The starting design was a 122-residue nanobody for which no reliable position could be predicted on its target, the RNA chaperone Hfq from Saccharibacillus. All structures and outcomes described here were computed, and none was checked by experiment.

Target sequence: MSNGTSGEPKSSFNQDDQLRQLLESGKECTVITTNGVRVQGKIEAFDRFVIVVRMSAGKQSLIYKHAVSTVVAEKVK

Starting nanobody: QVQLVESGGGLVQAGGSLRLSCAASGFTSSINAMAWFRRAPGKEREFVAAIMLRDGELFYTDSVKGRFTISRDHAKNTVSLQMNSLRPEDTAVYYCAAYRVRRGRGELDTYWGQGTRVTVSA

A model of the two together, with the target as the first chain:
Amino acid sequence: MSNGTSGEPKSSFNQDDQLRQLLESGKECTVITTNGVRVQGKIEAFDRFVIVVRMSAGKQSLIYKHAVSTVVAEKVK
Amino acid sequence: QVQLVESGGGLVQAGGSLRLSCAASGFTSSINAMAWFRRAPGKEREFVAAIMLRDGELFYTDSVKGRFTISRDHAKNTVSLQMNSLRPEDTAVYYCAAYRVRRGRGELDTYWGQGTRVTVSA
């Protein structure tokens, strides 16, 4: 039921939906920041402001959502 | 209840320094990260700096690199933000945040402090 169409400029629905799908699927992804930094790993958690990415060796990176340019969900060979 | 208490805000002249502290209490499990955000008048809250508490890795927004240093005190889940070479554009309410990742749920528990005001005069 999708009757909440009042046009509220809250958070980005598409970005949060994408992040939730990546979170649930556990797929490897790359988060690219607006200044070109690439963080590769799996989405571990997120909220309205930040994304936590689990990288290799259990390392975690915290990325501010406003600084995200692109999230790529495909595996890189 | 989880509580975050910021301190150290105030009025300072440009070029000066100020040290903010944030103490976390009421946690039943370990905090994964602590961070500082700021909100300038009429603007949205923006990220300033963070520390991952397990491995000590530090993150800074570009505009504060080389001027601000986030550090931790293991004794009380306390983090500090040393702010040097302050500029008028650093004027904002500074908020402490704490993050706890719930393993197995993909959820991020986020806790906010009340904020501490920093004013940098020209």

Residues are numbered sequentially along each chain, not by an antibody scheme. Each candidate was made from, and compared with, the best design up to that point, called the reference.

## Candidate 1: V101->I

Judged against the starting design, the V101->I variant's predicted hold on the target was firmer. The nanobody now took a defined position, with I101 in CDR3 resting against the target strand residues E44 and V52. Isoleucine keeps valine's branching and adds one carbon, which may have helped it reach that surface. This candidate became the reference.

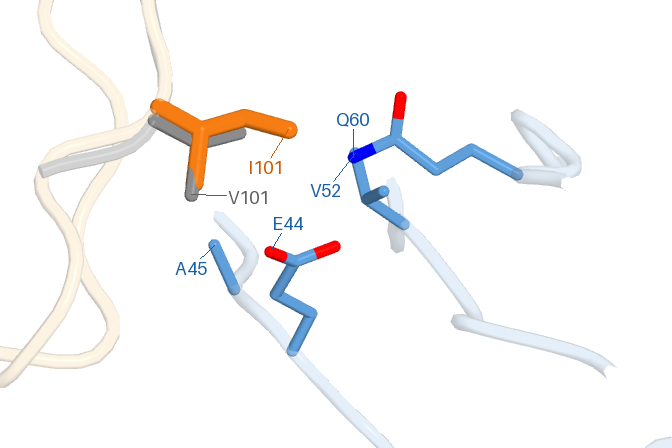
V101->I is shown with the old side chain in gray, the new one in orange, and target E44, A45, V52 and Q60 in blue. Only one of the repeated predictions is pictured each time, with dashes for its possible hydrogen bonds; the discussion ignores those that don't recur across predictions.

## Candidate 2: M52->D + I101->L + L108->I

In the M52->D + I101->L + L108->I variant, the modelled interaction was greatly weakened, and the swaps were dropped. In the reference, M52 in CDR2 lay against target Q60 and L62, I101 against target E44 and V52, and L108 in CDR3 against target A45, F46, D47 and V52. The variant could not be placed reliably. Either a charge beside target L62 or the altered branching in CDR3 could have spoiled the fit.

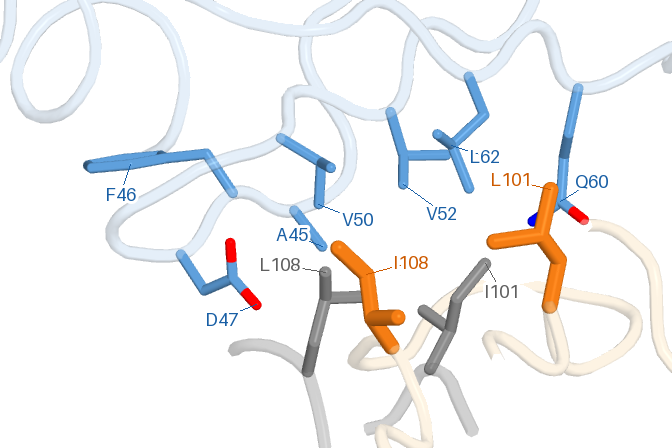
L108->I and I101->L are shown near target A45, F46, D47 and V52.

## Candidate 3: R105->Y

The model suggested that R105->Y left affinity far lower than before. R105 in CDR3 had only grazed the target helix at R20 and L23, yet with tyrosine the complex had no dependable arrangement. Such light contacts did not explain so large a loss. The reference stood.

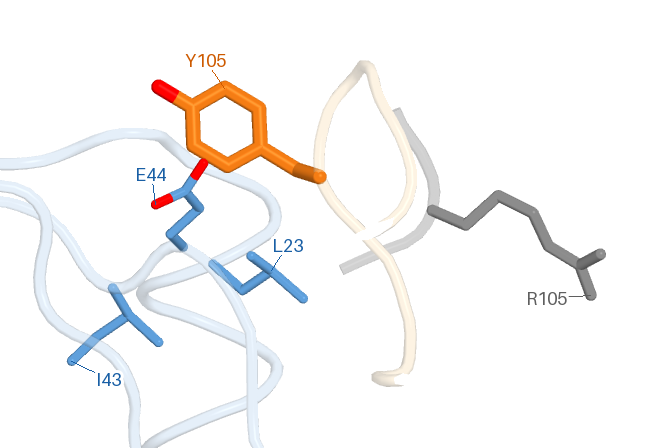
R105->Y is overlaid on the reference's pose, with target L23, I43 and E44.

## Candidate 4: A33->W

In the computed complex, the A33->W variant bound less favorably than the reference. A33 in CDR1 had just reached target L62, and the variant had no well-defined position. Tryptophan's double ring was probably too large for the space, and alanine stayed.

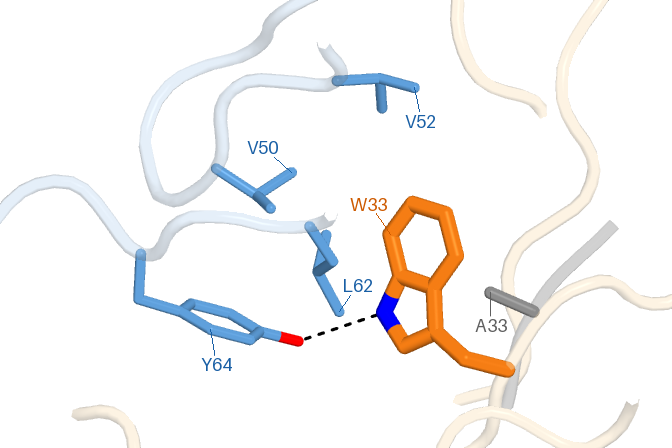
A33->W is shown with target V50, V52, L62 and Y64.

## Candidate 5: M52->Y

For M52->Y, the prediction was a large regression from the reference. Methionine had rested on target Q60 and L62, whereas tyrosine left the nanobody's placement uncertain. Its rigid, hydroxyl-tipped side chain may have been a poor match for this partly nonpolar patch. The swap was discarded.

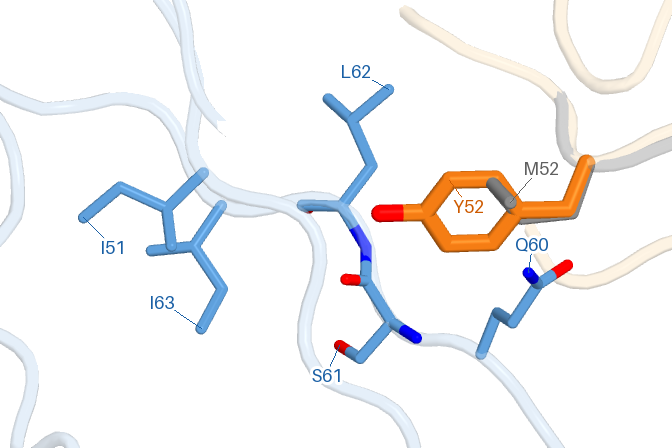
M52->Y is overlaid on the reference's pose, near target Q60, S61 and L62.

## Candidate 6: L108->Y

The swap under evaluation was L108->Y, and the result was predicted to be a looser binder than the reference. Leucine had nestled against target A45, F46, D47 and V52, and no trustworthy complex emerged with tyrosine. The site seemed to suit a compact aliphatic group better than a long ring, and leucine was retained.

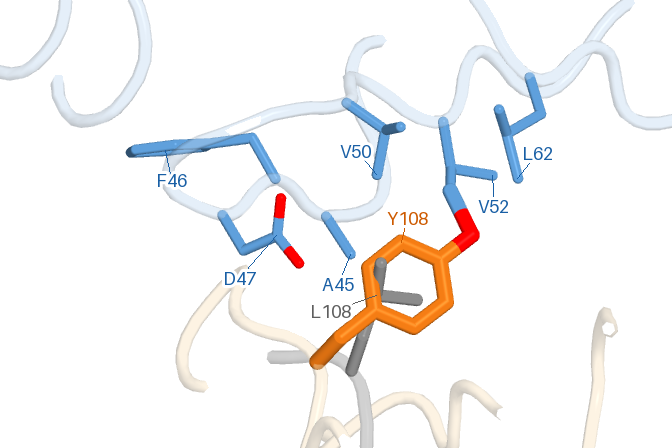
L108->Y is shown near target A45, F46, D47 and V52.

## Candidate 7: N32->D + M52->F

Compared with the reference, the N32->D + M52->F variant had a firmer predicted grip. N32 in CDR1 had brushed target Q60, while D32 made no lasting contact. F52 kept methionine's contacts with target Q60 and L62 and added target V52 and S61.

The broader packing was a plausible cause, although neither swap was tested alone. Since phenylalanine is tyrosine without the hydroxyl, the contrast with candidate 5 hinted that a ring fitted here provided it had no polar tip. Both swaps were carried forward.

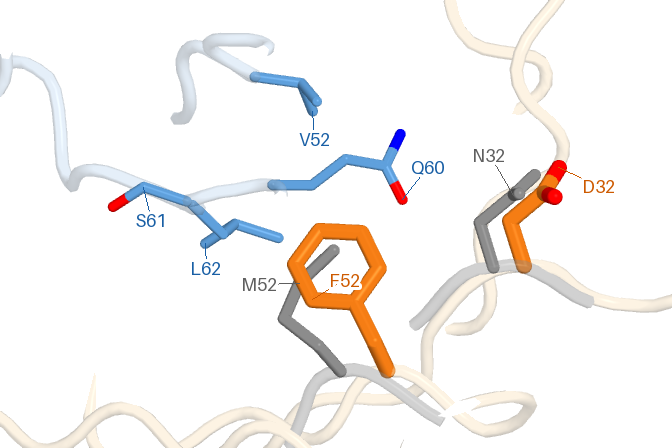
N32->D and M52->F are shown with target V52, Q60, S61 and L62.

## Candidate 8: F52->D + E57->R

With F52->D + E57->R, the computed interaction was severely weakened, and the reference was kept. F52 had covered target V52, Q60, S61 and L62. E57, also in CDR2, had formed a salt bridge with target K59 and a hydrogen bond to the backbone of target Q60. The variant found no clear seat, perhaps because it lost the ring, put a positive charge near a lysine, or both.

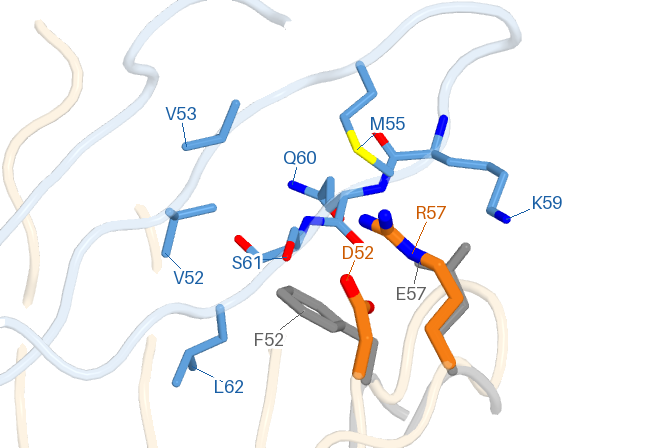
F52->D and E57->R are overlaid on the reference's pose, near target V52, K59, Q60 and L62.

## Candidate 9: G104->P

According to the model, G104->P lowered affinity. Neither residue at this CDR3 position held a contact with the target, and a new contact between binder F59 and target L62 did not account for the decline. Proline may have restricted a loop that relied on glycine's flexibility. Glycine stayed.

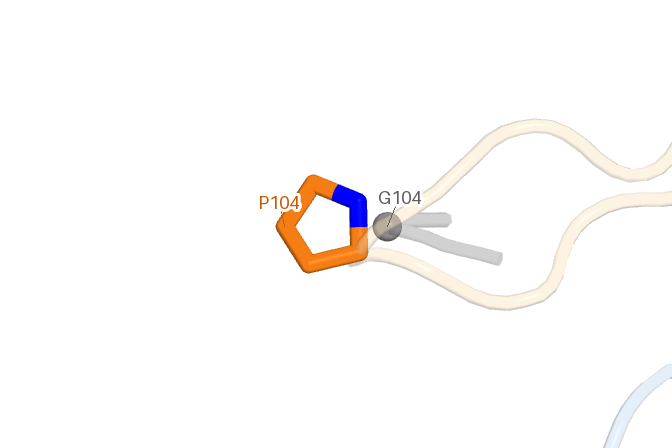
G104->P is shown with no target residue close enough to be drawn.

## Candidate 10: D55->S

In the modelled complex, the D55->S variant bound more favorably than the reference, and it took that design's place. The swap removed a negative charge from CDR2, but neither aspartate nor serine engaged the target steadily, so the contacts left the gain unexplained.

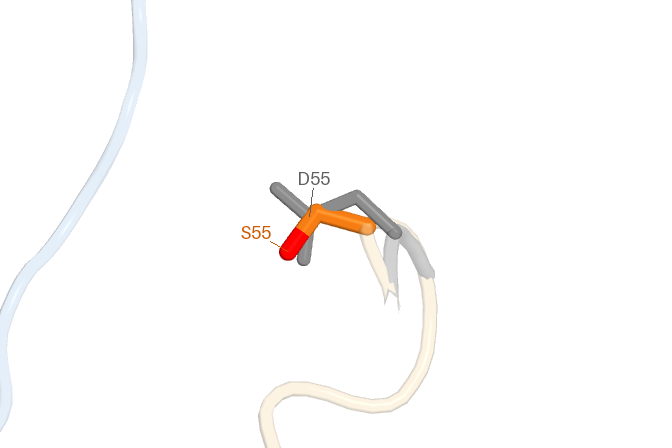
D55->S is shown with no target residue in drawing range.

## Candidate 11: E57->D + I101->V + L108->I

The combination E57->D + I101->V + L108->I was a large predicted step back and was rejected. E57 had met target K59 and the backbone of target Q60, I101 had lain on target E44, and L108 had covered target A45 through D47 and V52. The variant lacked a credible placement. Each swap preserved chemical class but changed length or branching, which suggested that reach and shape mattered here.

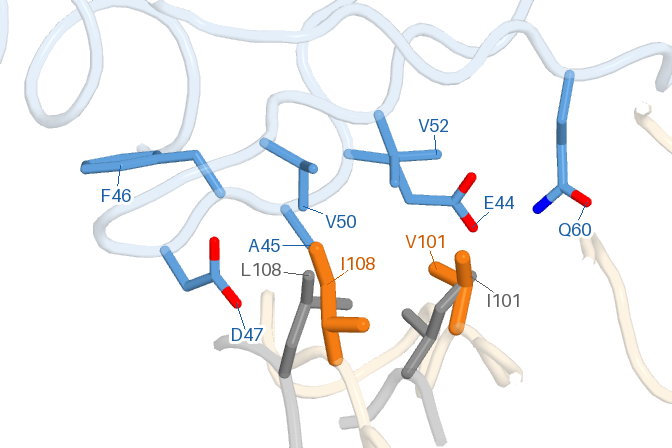
L108->I and I101->V are shown near target E44, A45, F46, D47 and V52.

## Candidate 12: E57->S + L58->T + E107->R

Next came E57->S + L58->T + E107->R, which gave a tighter predicted binder than the reference. S57 gave up glutamate's packing on target K59 and its backbone hydrogen bond, and merely skimmed target Q60. Binder position 58 had no persistent contact before or after, and R107 in CDR3 touched target A45 and F46 as lightly as E107 had.

No new contact explained the gain. Removing two acids and adding a base may have suited a target surface bearing E44 and D47, but no single swap could be credited. All three were carried forward.

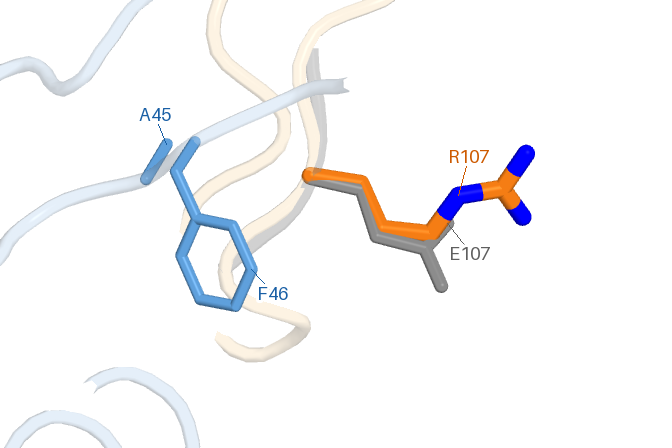
E107->R is shown with target A45 and F46.

## Candidate 13: A33->I + R105->W

Judged against the reference, the A33->I + R105->W variant's predicted hold was about the same, so neither swap was adopted. I33 pressed against target L62, which alanine had only grazed, while W105 kept a faint contact with target L23 but none with R20. Elsewhere, binder F37 lost its contact with target Y64, and binder Y99 its contact with target L62. Gains and losses may have cancelled.

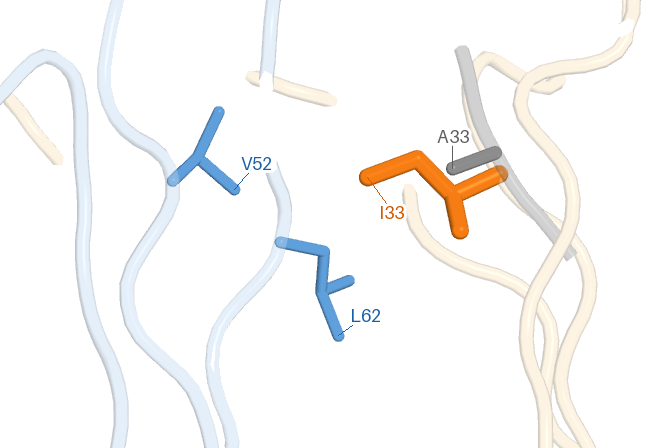
A33->I is shown with target V52 and L62.

## Candidate 14: F59->T

In the F59->T variant, the predicted interaction was much weaker. F59 in CDR2 had leaned on target S61, whereas threonine barely reached target S61 and L62. The framework residue F37 also came away from target F49. The ring may therefore have helped to seat the nanobody as a whole, and it was retained.

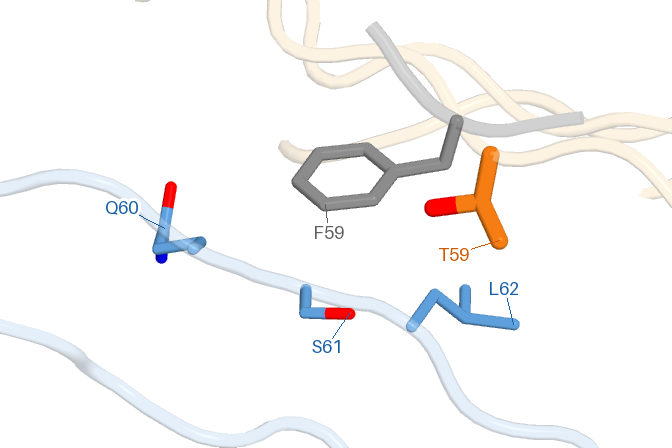
F59->T is shown with target Q60, S61 and L62.

## Candidate 15: A50->Y + F59->W

The model indicated that A50->Y + F59->W left affinity far below that of the reference, which stood. Y50 in CDR2 kept alanine's contact with target L62 and added a hydrogen bond to its backbone, and binder F47 gained a contact with target V50. However, W59 no longer held target S61, binder F37 parted from target F49, and binder R45 and E46 both lost target Y64. The added bulk may have shifted the framework, outweighing the new contacts.

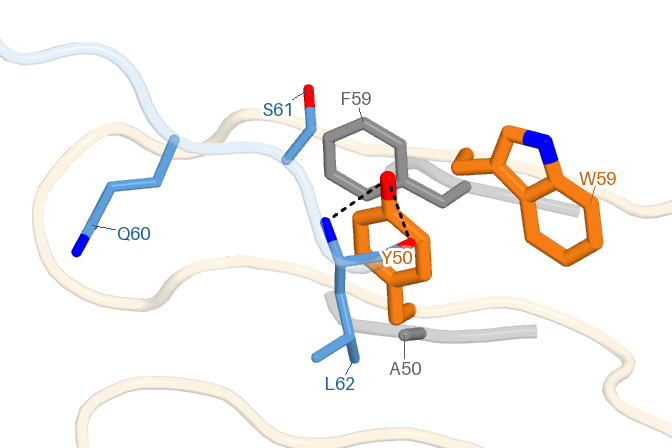
A50->Y and F59->W are shown with target Q60, S61 and L62.

## Candidate 16: F52->T + T110->P

As computed, the F52->T + T110->P variant bound far less favorably than the reference and was set aside. Threonine offered much less surface than F52 had spread over target V52 and Q60 through L62. Proline lacked the hydroxyl of T110 in CDR3, a residue that had hydrogen-bonded to target D47. Either loss could have caused the variant's uncertain placement.

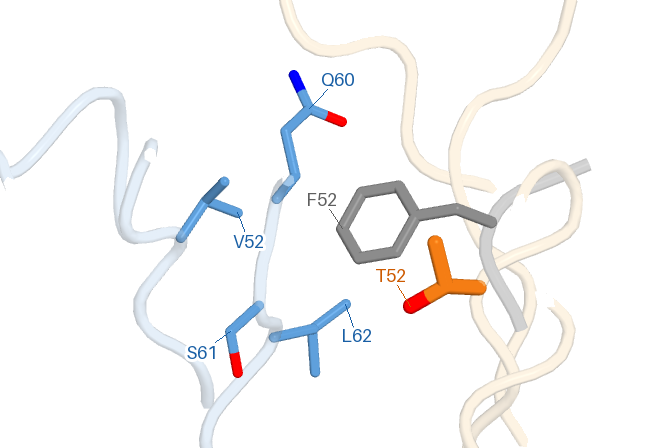
F52->T is shown with target V52, Q60, S61 and L62.

## Candidate 17: I101->H + R105->Y

For I101->H + R105->Y, the prediction was a steep regression, and neither swap was kept. I101 had lain against target E44 and R105 had brushed the target helix, but the variant had no convincing position. Histidine's polar ring may have fitted poorly, although R105->Y had already been very costly alone and might have sufficed.

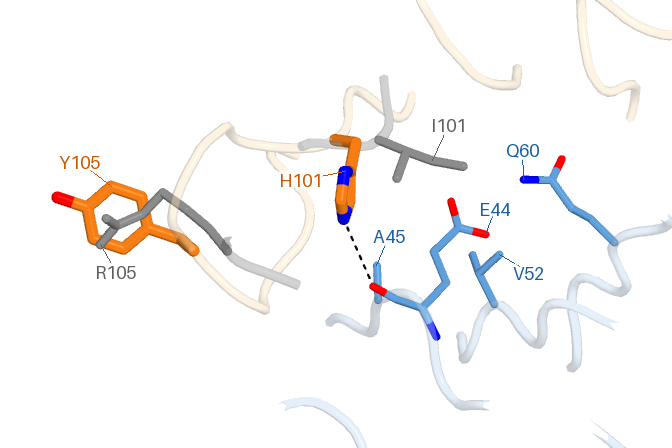
I101->H and R105->Y are shown with target E44, A45, V52 and Q60.

## Candidate 18: F52->R

The swap examined was F52->R, and it yielded a far looser predicted binder than the reference. Phenylalanine's packing on target V52, Q60, S61 and L62 gave way to an ill-defined complex. A charged group was probably hard to accommodate against the target's valine and leucine, and phenylalanine stayed.

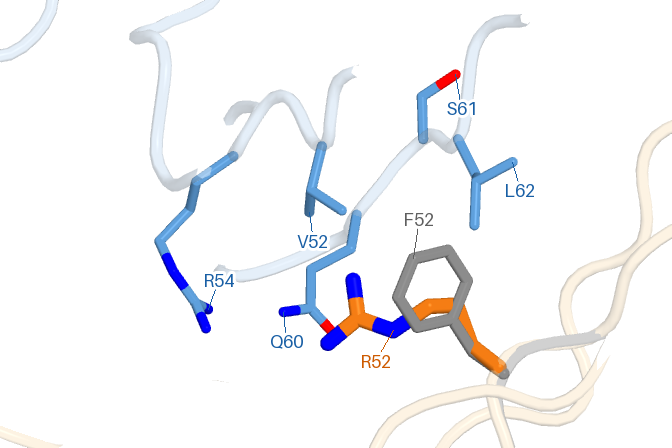
F52->R is overlaid on the reference's pose, with target V52, R54, Q60, S61 and L62.

## The resulting design

Candidate 12 was the best overall, carrying N32->D + M52->F + D55->S + E57->S + L58->T + V101->I + E107->R. It was predicted to bind far better than the starting design, with moderate confidence in its modelled interface.

Final nanobody: QVQLVESGGGLVQAGGSLRLSCAASGFTSSIDAMAWFRRAPGKEREFVAAIFLRSGSTFYTDSVKGRFTISRDHAKNTVSLQMNSLRPEDTAVYYCAAYRIRRGRGRLDTYWGQGTRVTVSA

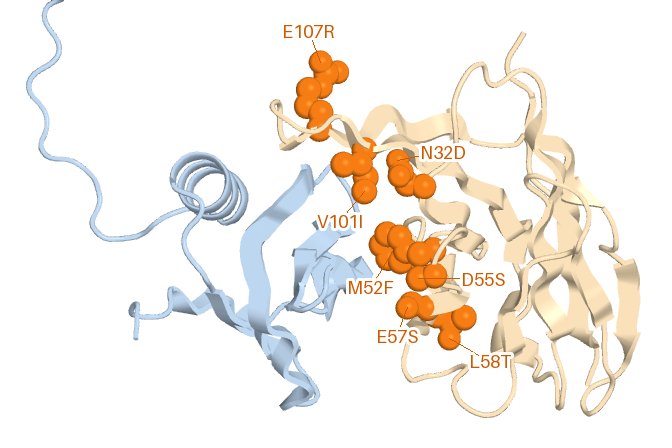
The final complex is shown with the target in pale blue, the binder in pale orange, and side chains that differ from the start as orange spheres.

The predictions favored a binder that covered the target's strands with closely fitting nonpolar side chains. In CDR2, that meant phenylalanine at 52 over target V52 and Q60 through L62, and phenylalanine at 59 against target S61. In CDR3, it meant isoleucine at 101 beside target E44 and leucine at 108 across target A45 through D47 and V52.

Residues that were never varied supplied much of the remaining interface. Binder F37, F47, Y99 and W112 together covered target F49, V50, L62 and Y64, while binder R45 and E46 also met target Y64. Polar links included a salt bridge from binder R103 to target E44 and hydrogen bonds from binder G106 to the backbone of target F46 and from binder D62 to target N35.

The predictions disfavored charged or hydroxyl-bearing side chains at binder position 52, tryptophan at 33, threonine at 59, proline at 104, and tyrosine at 105 or 108. Enlarging 50 and 59, or replacing T110 with proline, also fared badly, though only combinations were tried. They favored small, neutral residues over the acids at 55 and, less certainly, 57, alongside a nonpolar core matched to the target in length and shape.